A minibinder against the bacterial serine dehydratase beta chain

Target sequence: MTSSPFSVSVFDLFKIGIGPSSSHTVGPMIAARQFACYLQASVGLAAVHGVAVELFGSLSATGVGHGTDRAVLLGLAGHEPDRINPEQIAPAIAQIRSSGTLALLGTHTVPFIEKEHLLFRRKSLPLHPNGMCFHAVNAQGEEIATREYYSVGGGFVIDATGERVLNLAAGADADAETAC

Starting binder sequence: SHVDAVVNALKDPVRKGEMSAEDFAFVLRAMLKSGQITLEQAIEILEKALKLGLMTREQFEKFREEVIKQDKELNQ

In silico complex, binder last:
């Protein structure tokens, strides 16, 4: 039928409780996974002892209703919107929430308590209403990485800190810095 | 082509209302800044988007001016 690399329909995402919004669910999952991949490629996951996410503007105001909170958790854990097994979503979320830990890319466990590490800010970032900022800290609590992303719809994410545009098909462009 | 790939990825989100014409233009400016497209490619993408009805003539002229201005600033 189509030659699109994206096989997961909006209805599949809606049916499994993530929400139908490309700007509020698909984009945030891509951004979260990209941040974890960035950590692996830069400081190394072993140096990471904690992460935190700030949601801004429209993502902050309406994100829980759209499943942005769940999308960020899944992305940090290494899940991709077009490849995630719908039957694994609820168990994956439940495991993170009950344990208070999150395995970055499925391989490196850090503490993650949503009320402490997933923060909702009332302000907007300057470039777009759907802004996000990700942070990583070392064992001393010192920030060792930070990235700013905007989810602009259609599965497109602006990595403002990394000066790149990402989408669901970005891996097809063989962007080596983001490969993971 | 790379131009066609970008247009094809963006046209349906714009038609469905998931992405505004302003968001489309924002993506192009970000791609230009990052070096993912050249100025010539950005203008060609805008021309194709106009032909496909993804933006008005007025929006096209505005966005074209913006990518030209941004490219000039990047090369200073």
């Amino acid at each position: 039928m189509t030659s699109s690399p994206f096989s997961v329909s909006v209805f599949d995402l809606f049916k499994i409780g993530i929400g139908p919004s490309s700007s509020h669910t698909v984009g945030p999952m891509i951004a979260a996974r990209q941040f974890a991949c960035y950590l692996q490629a830069s400081v190394g996951l072993a140096a990471v002892h904690g992460v935190a996410v700030e949601l801004f503007g429209s993502l902050s105001a309406t994100g829980v209703g759209h499943g942005t909170d769940r999308a960020v958790l899944l992305g940090l854990a290494g899940h991709e919107p077009d490849r995630i097994n719908p039957e694994q979503i609820a168990p994956a979320i439940a495991q993170i929430r009950s344990s208070g830990t999150l395995a970055l890319l499925g391989t490196h466990t850090v503490p993650f308590i949503e009320k402490e590490h997933l923060l909702f800010r009332r302000k907007s970032l300057p470039l777009h209403p759907n802004g996000m900022c990700f942070h990583a800290v070392n064992a001393q609590g010192e920030e060792i990485a930070t990235r700013e992303y905007y989810s602009v719809g259609g599965g497109f994410v602006i990595d403002a800190t990394g000066e790149r545009v990402l989408n669901l098909a970005a891996g097809a462009d063989a962007d080596a810095e983001t490969a993971c | 082509s790379h131009v066609d790939a970008v247009v094809n990825a963006l046209k349906d989100p714009v038609r469905k209302g998931e992405m505004s014409a302003e968001d489309f233009a924002f993506v192009l400016r970000a791609m230009l800044k990052s070096g993912q497209i050249t100025l010539e490619q950005a203008i060609e993408i805008l021309e194709k988007a106009l032909k496909l009805g993804l933006m008005t003539r007025e929006q096209f002229e505005k966005f074209r001016e913006e990518v030209i201005k941004q490219d000039k600033e990047l090369n200073q």

The site centred on a stretch of target strands and loops from V152 to V165, flanked by L127, H128 and S22. The binder's first helix brought A9 and L10 against target F156 and P13 against G154, and the loop after it supplied E18 and M19. The second helix contributed D23, F26, V27, A30 and M31, with Q36 just beyond. All structures and binding effects here came from computer modelling, not from measurement.

Each mutant was compared with the template, the best design up to that point. Substituted positions are always the binder's.

With M to I at position 31, the complex was predicted to hold together far less tightly than the starting one. Binder M31, in the second helix, had rested against target V165, and the mutant could not be placed reliably on the target. Isoleucine is also hydrophobic, but its shorter, branched shape may not have reached where flexible methionine did.

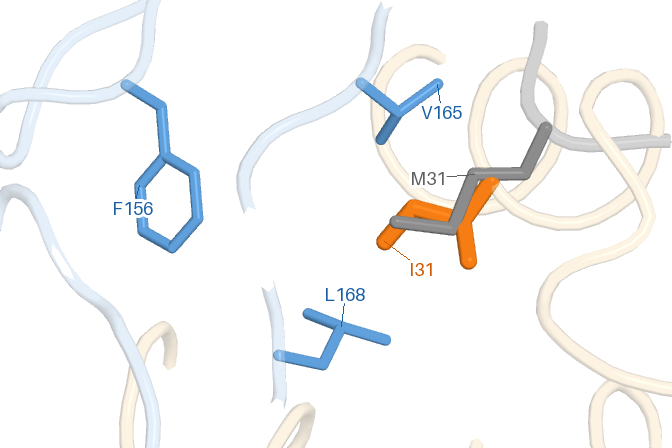
M to I at position 31 near target F156, V165 and L168, with the old side chain gray, the new one orange and target residues blue. These views use one predicted model apiece and draw its polar contacts as dashes; the description keeps to bonds found in a majority of the models.

The computed verdict on F to L at position 26 was improved binding. In the second helix, binder F26 had lain against target L127, H128, V152 and I158, and leucine kept all but V152. A smaller aliphatic side chain may have settled more easily here, though the contacts alone did not explain the gain. This mutant became the template.

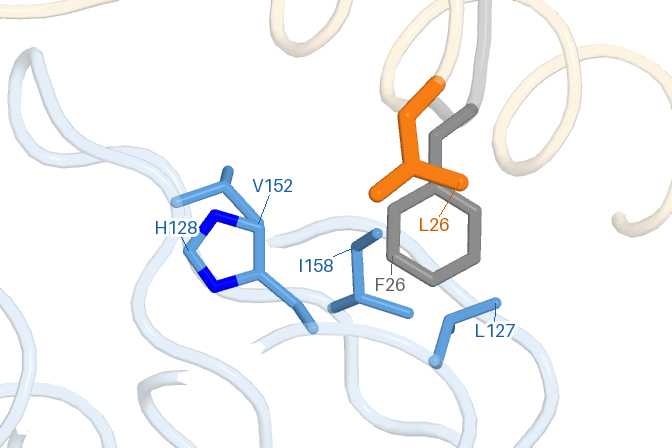
F to L at position 26, with target L127, H128, V152 and I158.

For Q to E at position 36, the calculation gave weaker binding. The binder's loop glutamine had leaned on target R164 and V165 and hydrogen-bonded to the V165 backbone. Glutamate traded this for a salt bridge with R164. Binder D23 and A30 gained contacts, but L26 lost target H128 and M31 lost V165. The charge pair apparently did not repay the loss of an amide, which can donate hydrogen bonds as well as accept them.

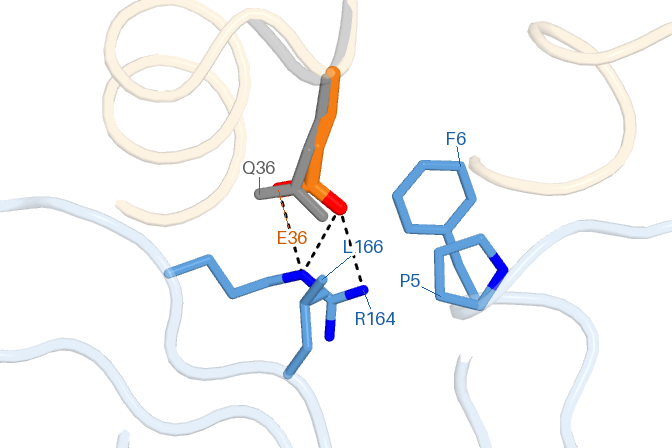
Q to E at position 36, with the old binder laid onto the new pose and target P5, F6, R164 and L166 drawn.

M to L at position 19 was expected to lower affinity. In the template, this loop methionine covered target V152, G153 and F156. Leucine kept V152 and G153 but no longer reached F156, a plausible cost of its shorter side chain.

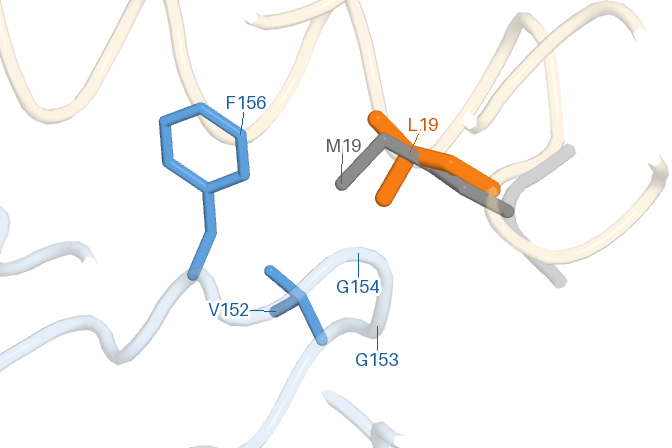
M to L at position 19, with target V152, G153, G154 and F156.

The mutant with Q to A at position 36 was assessed next, and its predicted binding was far weaker than the template's. Alanine made no lasting contact with the target, giving up both the packing and the backbone hydrogen bond. That it fared worse than glutamate suggested that a side chain long enough to engage target R164 was worth something even without that bond.

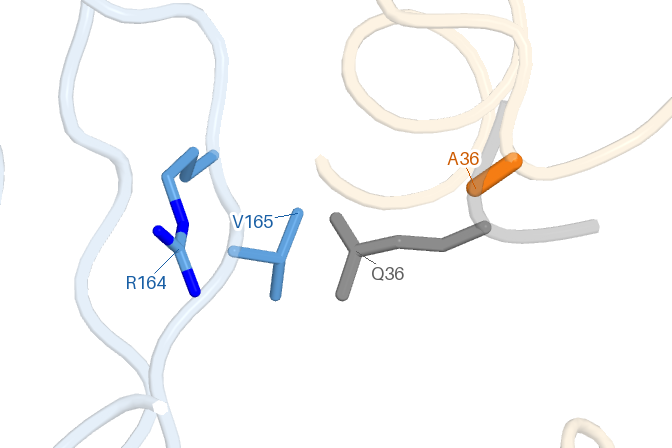
Q to A at position 36, with target R164 and V165.

Taken together, A to L at position 9, M to L at position 19 and S to Y at position 34 seemed to help binding in the model. Binder L9 only grazed target F156, N167 and A169, whereas alanine had sat against F156. L19 again missed F156. At the end of the second helix, S34 had just brushed target E163 and R164, and tyrosine lay against both and reached I158.

The wider contact made tyrosine a plausible contributor, but this mutant could not assign the credit. Since L19 alone had been unfavorable, the other substitutions presumably offset its cost or changed its surroundings. All three entered the template.

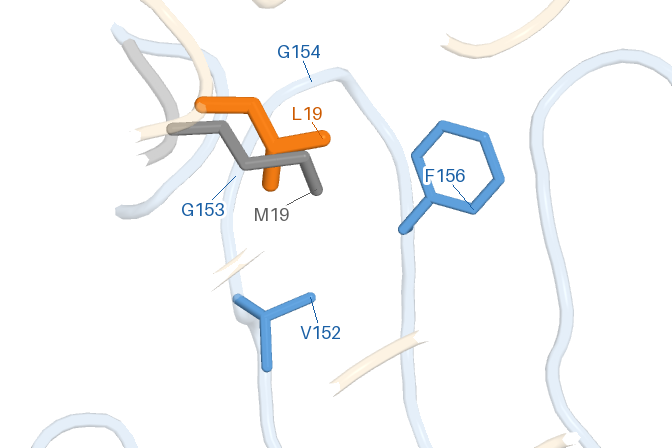
M to L at position 19 in the triple mutant, with target V152, G153, G154 and F156.

With L to A at position 10, the complex was predicted to be tighter than the template's. Both side chains touched target F156 from the first helix, and with alanine, binder D23 and V27 gained contact with target V152. Removing bulk may have let the second helix sit closer. The substitution was carried forward, and in this new template L19 also reached F156.

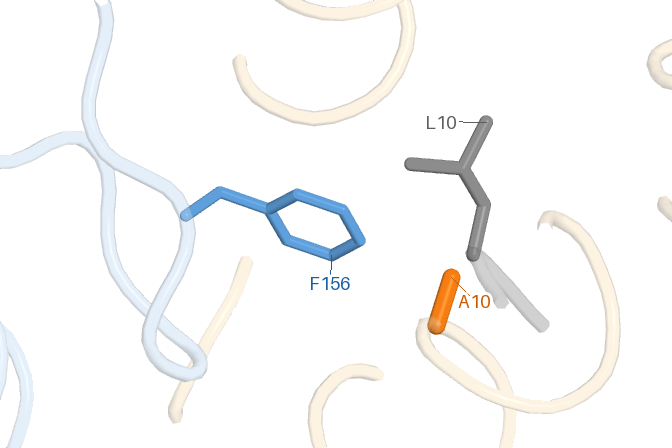
L to A at position 10, with target F156.

The modelled verdict on L to D at position 19 was sharply reduced binding. Leucine had covered target V152, G153 and F156, and with aspartate no dependable bound arrangement emerged. Burying a carboxylate against this nonpolar patch would mean stripping away its water with little in return.

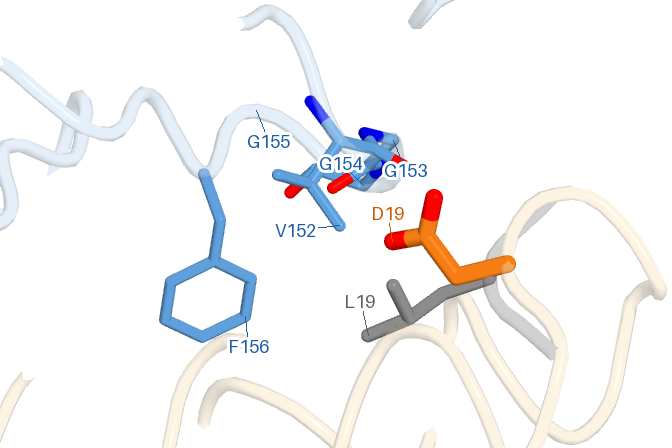
L to D at position 19, laid onto the earlier design's pose, with target V152, G153, G154, G155 and F156.

For L to K at position 19, the calculation gave much weaker binding. Again the binder's placement was too uncertain for new contacts to be read. With both charges faring badly, the patch at target V152, G153 and F156 appeared to need a hydrophobic partner, and lysine's long carbon chain was not enough.

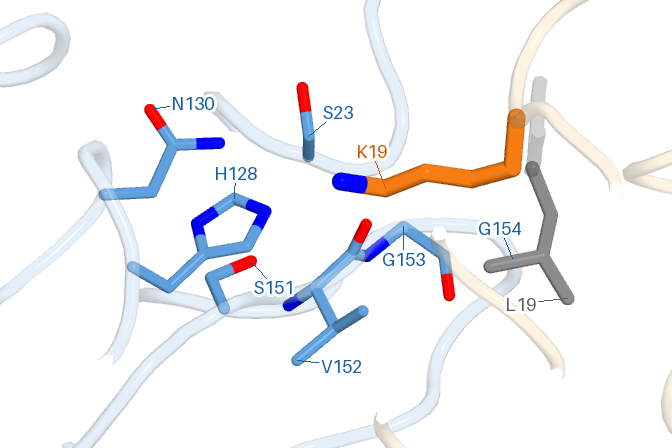
L to K at position 19, laid onto the earlier design's pose, with target S23, H128, N130, S151, V152, G153 and G154.

Y to K at position 34 was expected to lower affinity greatly. The template's tyrosine spanned target I158, E163, R164 and V165. Lysine kept E163 and R164 and hydrogen-bonded to the A160 backbone, but left I158 and V165, while binder D23 lost target V152. The new bond seemed a poor exchange for a ring covering those hydrophobic residues.

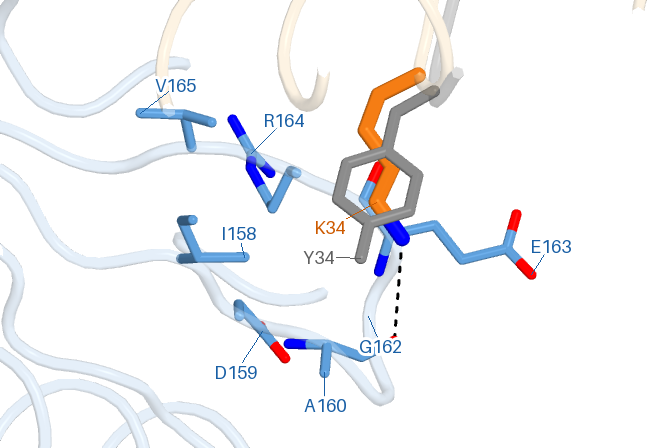
Y to K at position 34, with target I158, D159, A160, G162, E163, R164 and V165.

The mutant with Y to D at position 34 had weaker predicted binding than the template. The binder shifted on the target, with aspartate lying against target E163 and R164 and hydrogen-bonding to the backbone of R164 and V165. Those bonds may explain why it cost less than lysine. Both mutants, however, lost the contact with target I158 and that between binder D23 and target V152.

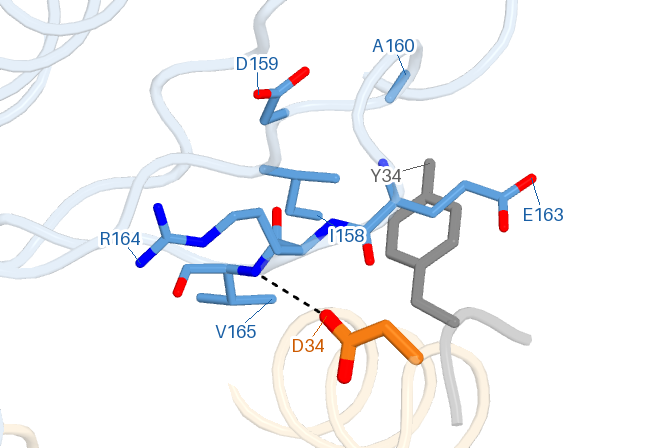
Y to D at position 34, with target I158, D159, A160, E163, R164 and V165.

E to I at position 18 seemed to hurt binding badly in the model. This loop glutamate, hydrogen-bonded to target S22 in the starting design, formed a salt bridge with target K15 in the template. Isoleucine could do neither, and the mutant found no convincing position on the target. This edge of the site probably needed a polar partner.

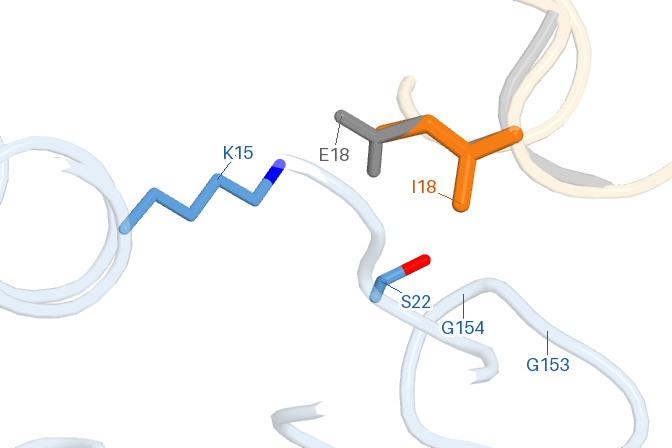
E to I at position 18, laid onto the earlier design's pose, with target K15, S22, G153 and G154.

With M to W at position 31, the complex was predicted to be far less tight than the template's. Tryptophan kept methionine's contact with target V165 and added F156, but binder A10 lost F156. The large ring may have crowded the first helix away. Together with the isoleucine result, this suggested that shape mattered here as well as hydrophobicity.

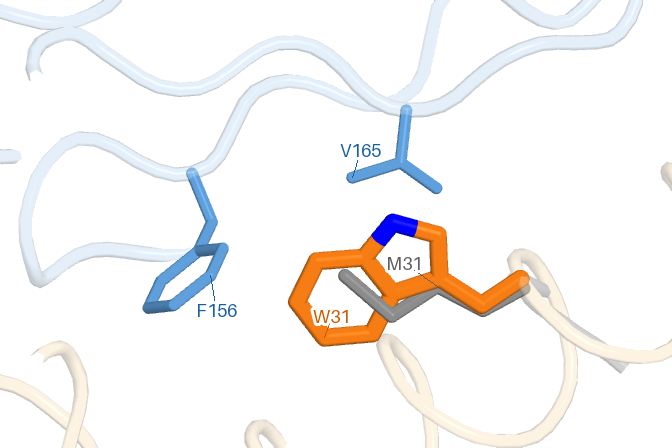
M to W at position 31, with target F156 and V165.

The computed verdict on D to V at position 23 was greatly reduced binding. Valine kept aspartate's contact with target V152 but could not hydrogen-bond to H128. Binder L26 lost target H128 and I158, and V27 lost V152, despite new contacts from binder V6 and F24 to F156 and from L9 to N167. The hydrogen bond had probably helped hold the second helix in place.

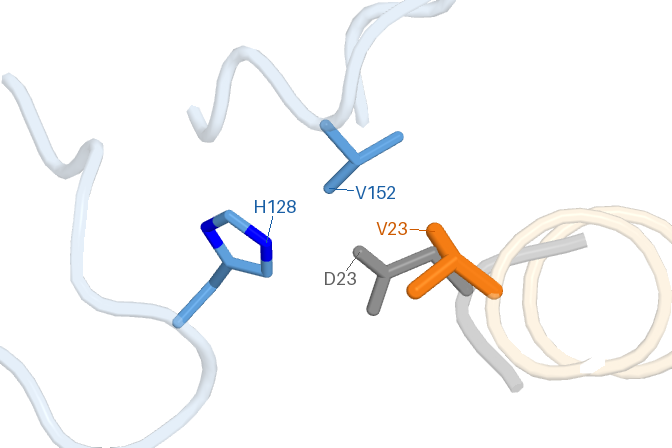
D to V at position 23, with target H128 and V152.

For L to V at position 9, the calculation gave essentially unaltered binding. Leucine had only skimmed target F156, N167 and A169, while valine sat against F156 and A169. The firmer contact brought no clear advantage, and the template kept leucine.

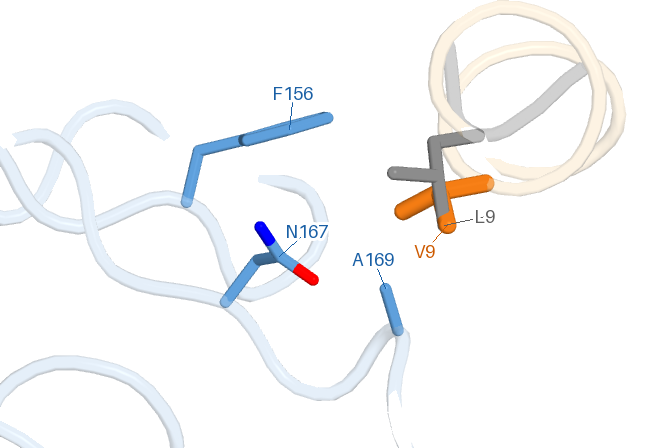
L to V at position 9, with target F156, N167 and A169.

The best design overall was the one reached with L to A at position 10, which also carried L9, L19, L26 and Y34. It was predicted to bind far better than the starting binder, and its interface was modelled with confidence.

Final binder sequence: SHVDAVVNLAKDPVRKGELSAEDFALVLRAMLKYGQITLEQAIEILEKALKLGLMTREQFEKFREEVIKQDKELNQ

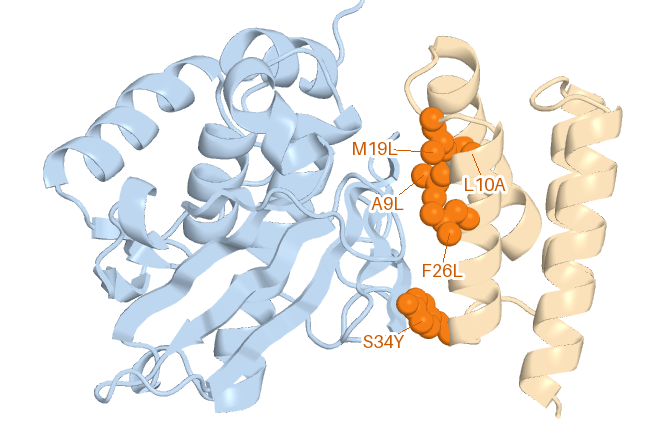
The whole final complex, with the target pale blue, the binder pale orange and side chains that differ from the start as orange spheres.

Overall, the predictions favored well-fitted hydrophobic side chains over target V152, F156, I158 and V165. On the binder, that meant small alanine at position 10, leucine over phenylalanine at 26, flexible methionine at 31 and a broad tyrosine ring at 34. Position 19 favored a nonpolar residue, with methionine ahead of leucine in the only direct comparison, while position 9 accepted leucine or valine. Binder P13, V27 and A30 also carried contacts but were never varied.

Around that core, the predictions favored polar anchors: binder E18 for target K15, D23 for H128 and Q36 for the V165 backbone. They argued against charges at 19 or 34, branched hydrophobic residues in place of the acids at 18 or 23, isoleucine or tryptophan at 31, and shortening or charging the glutamine at 36.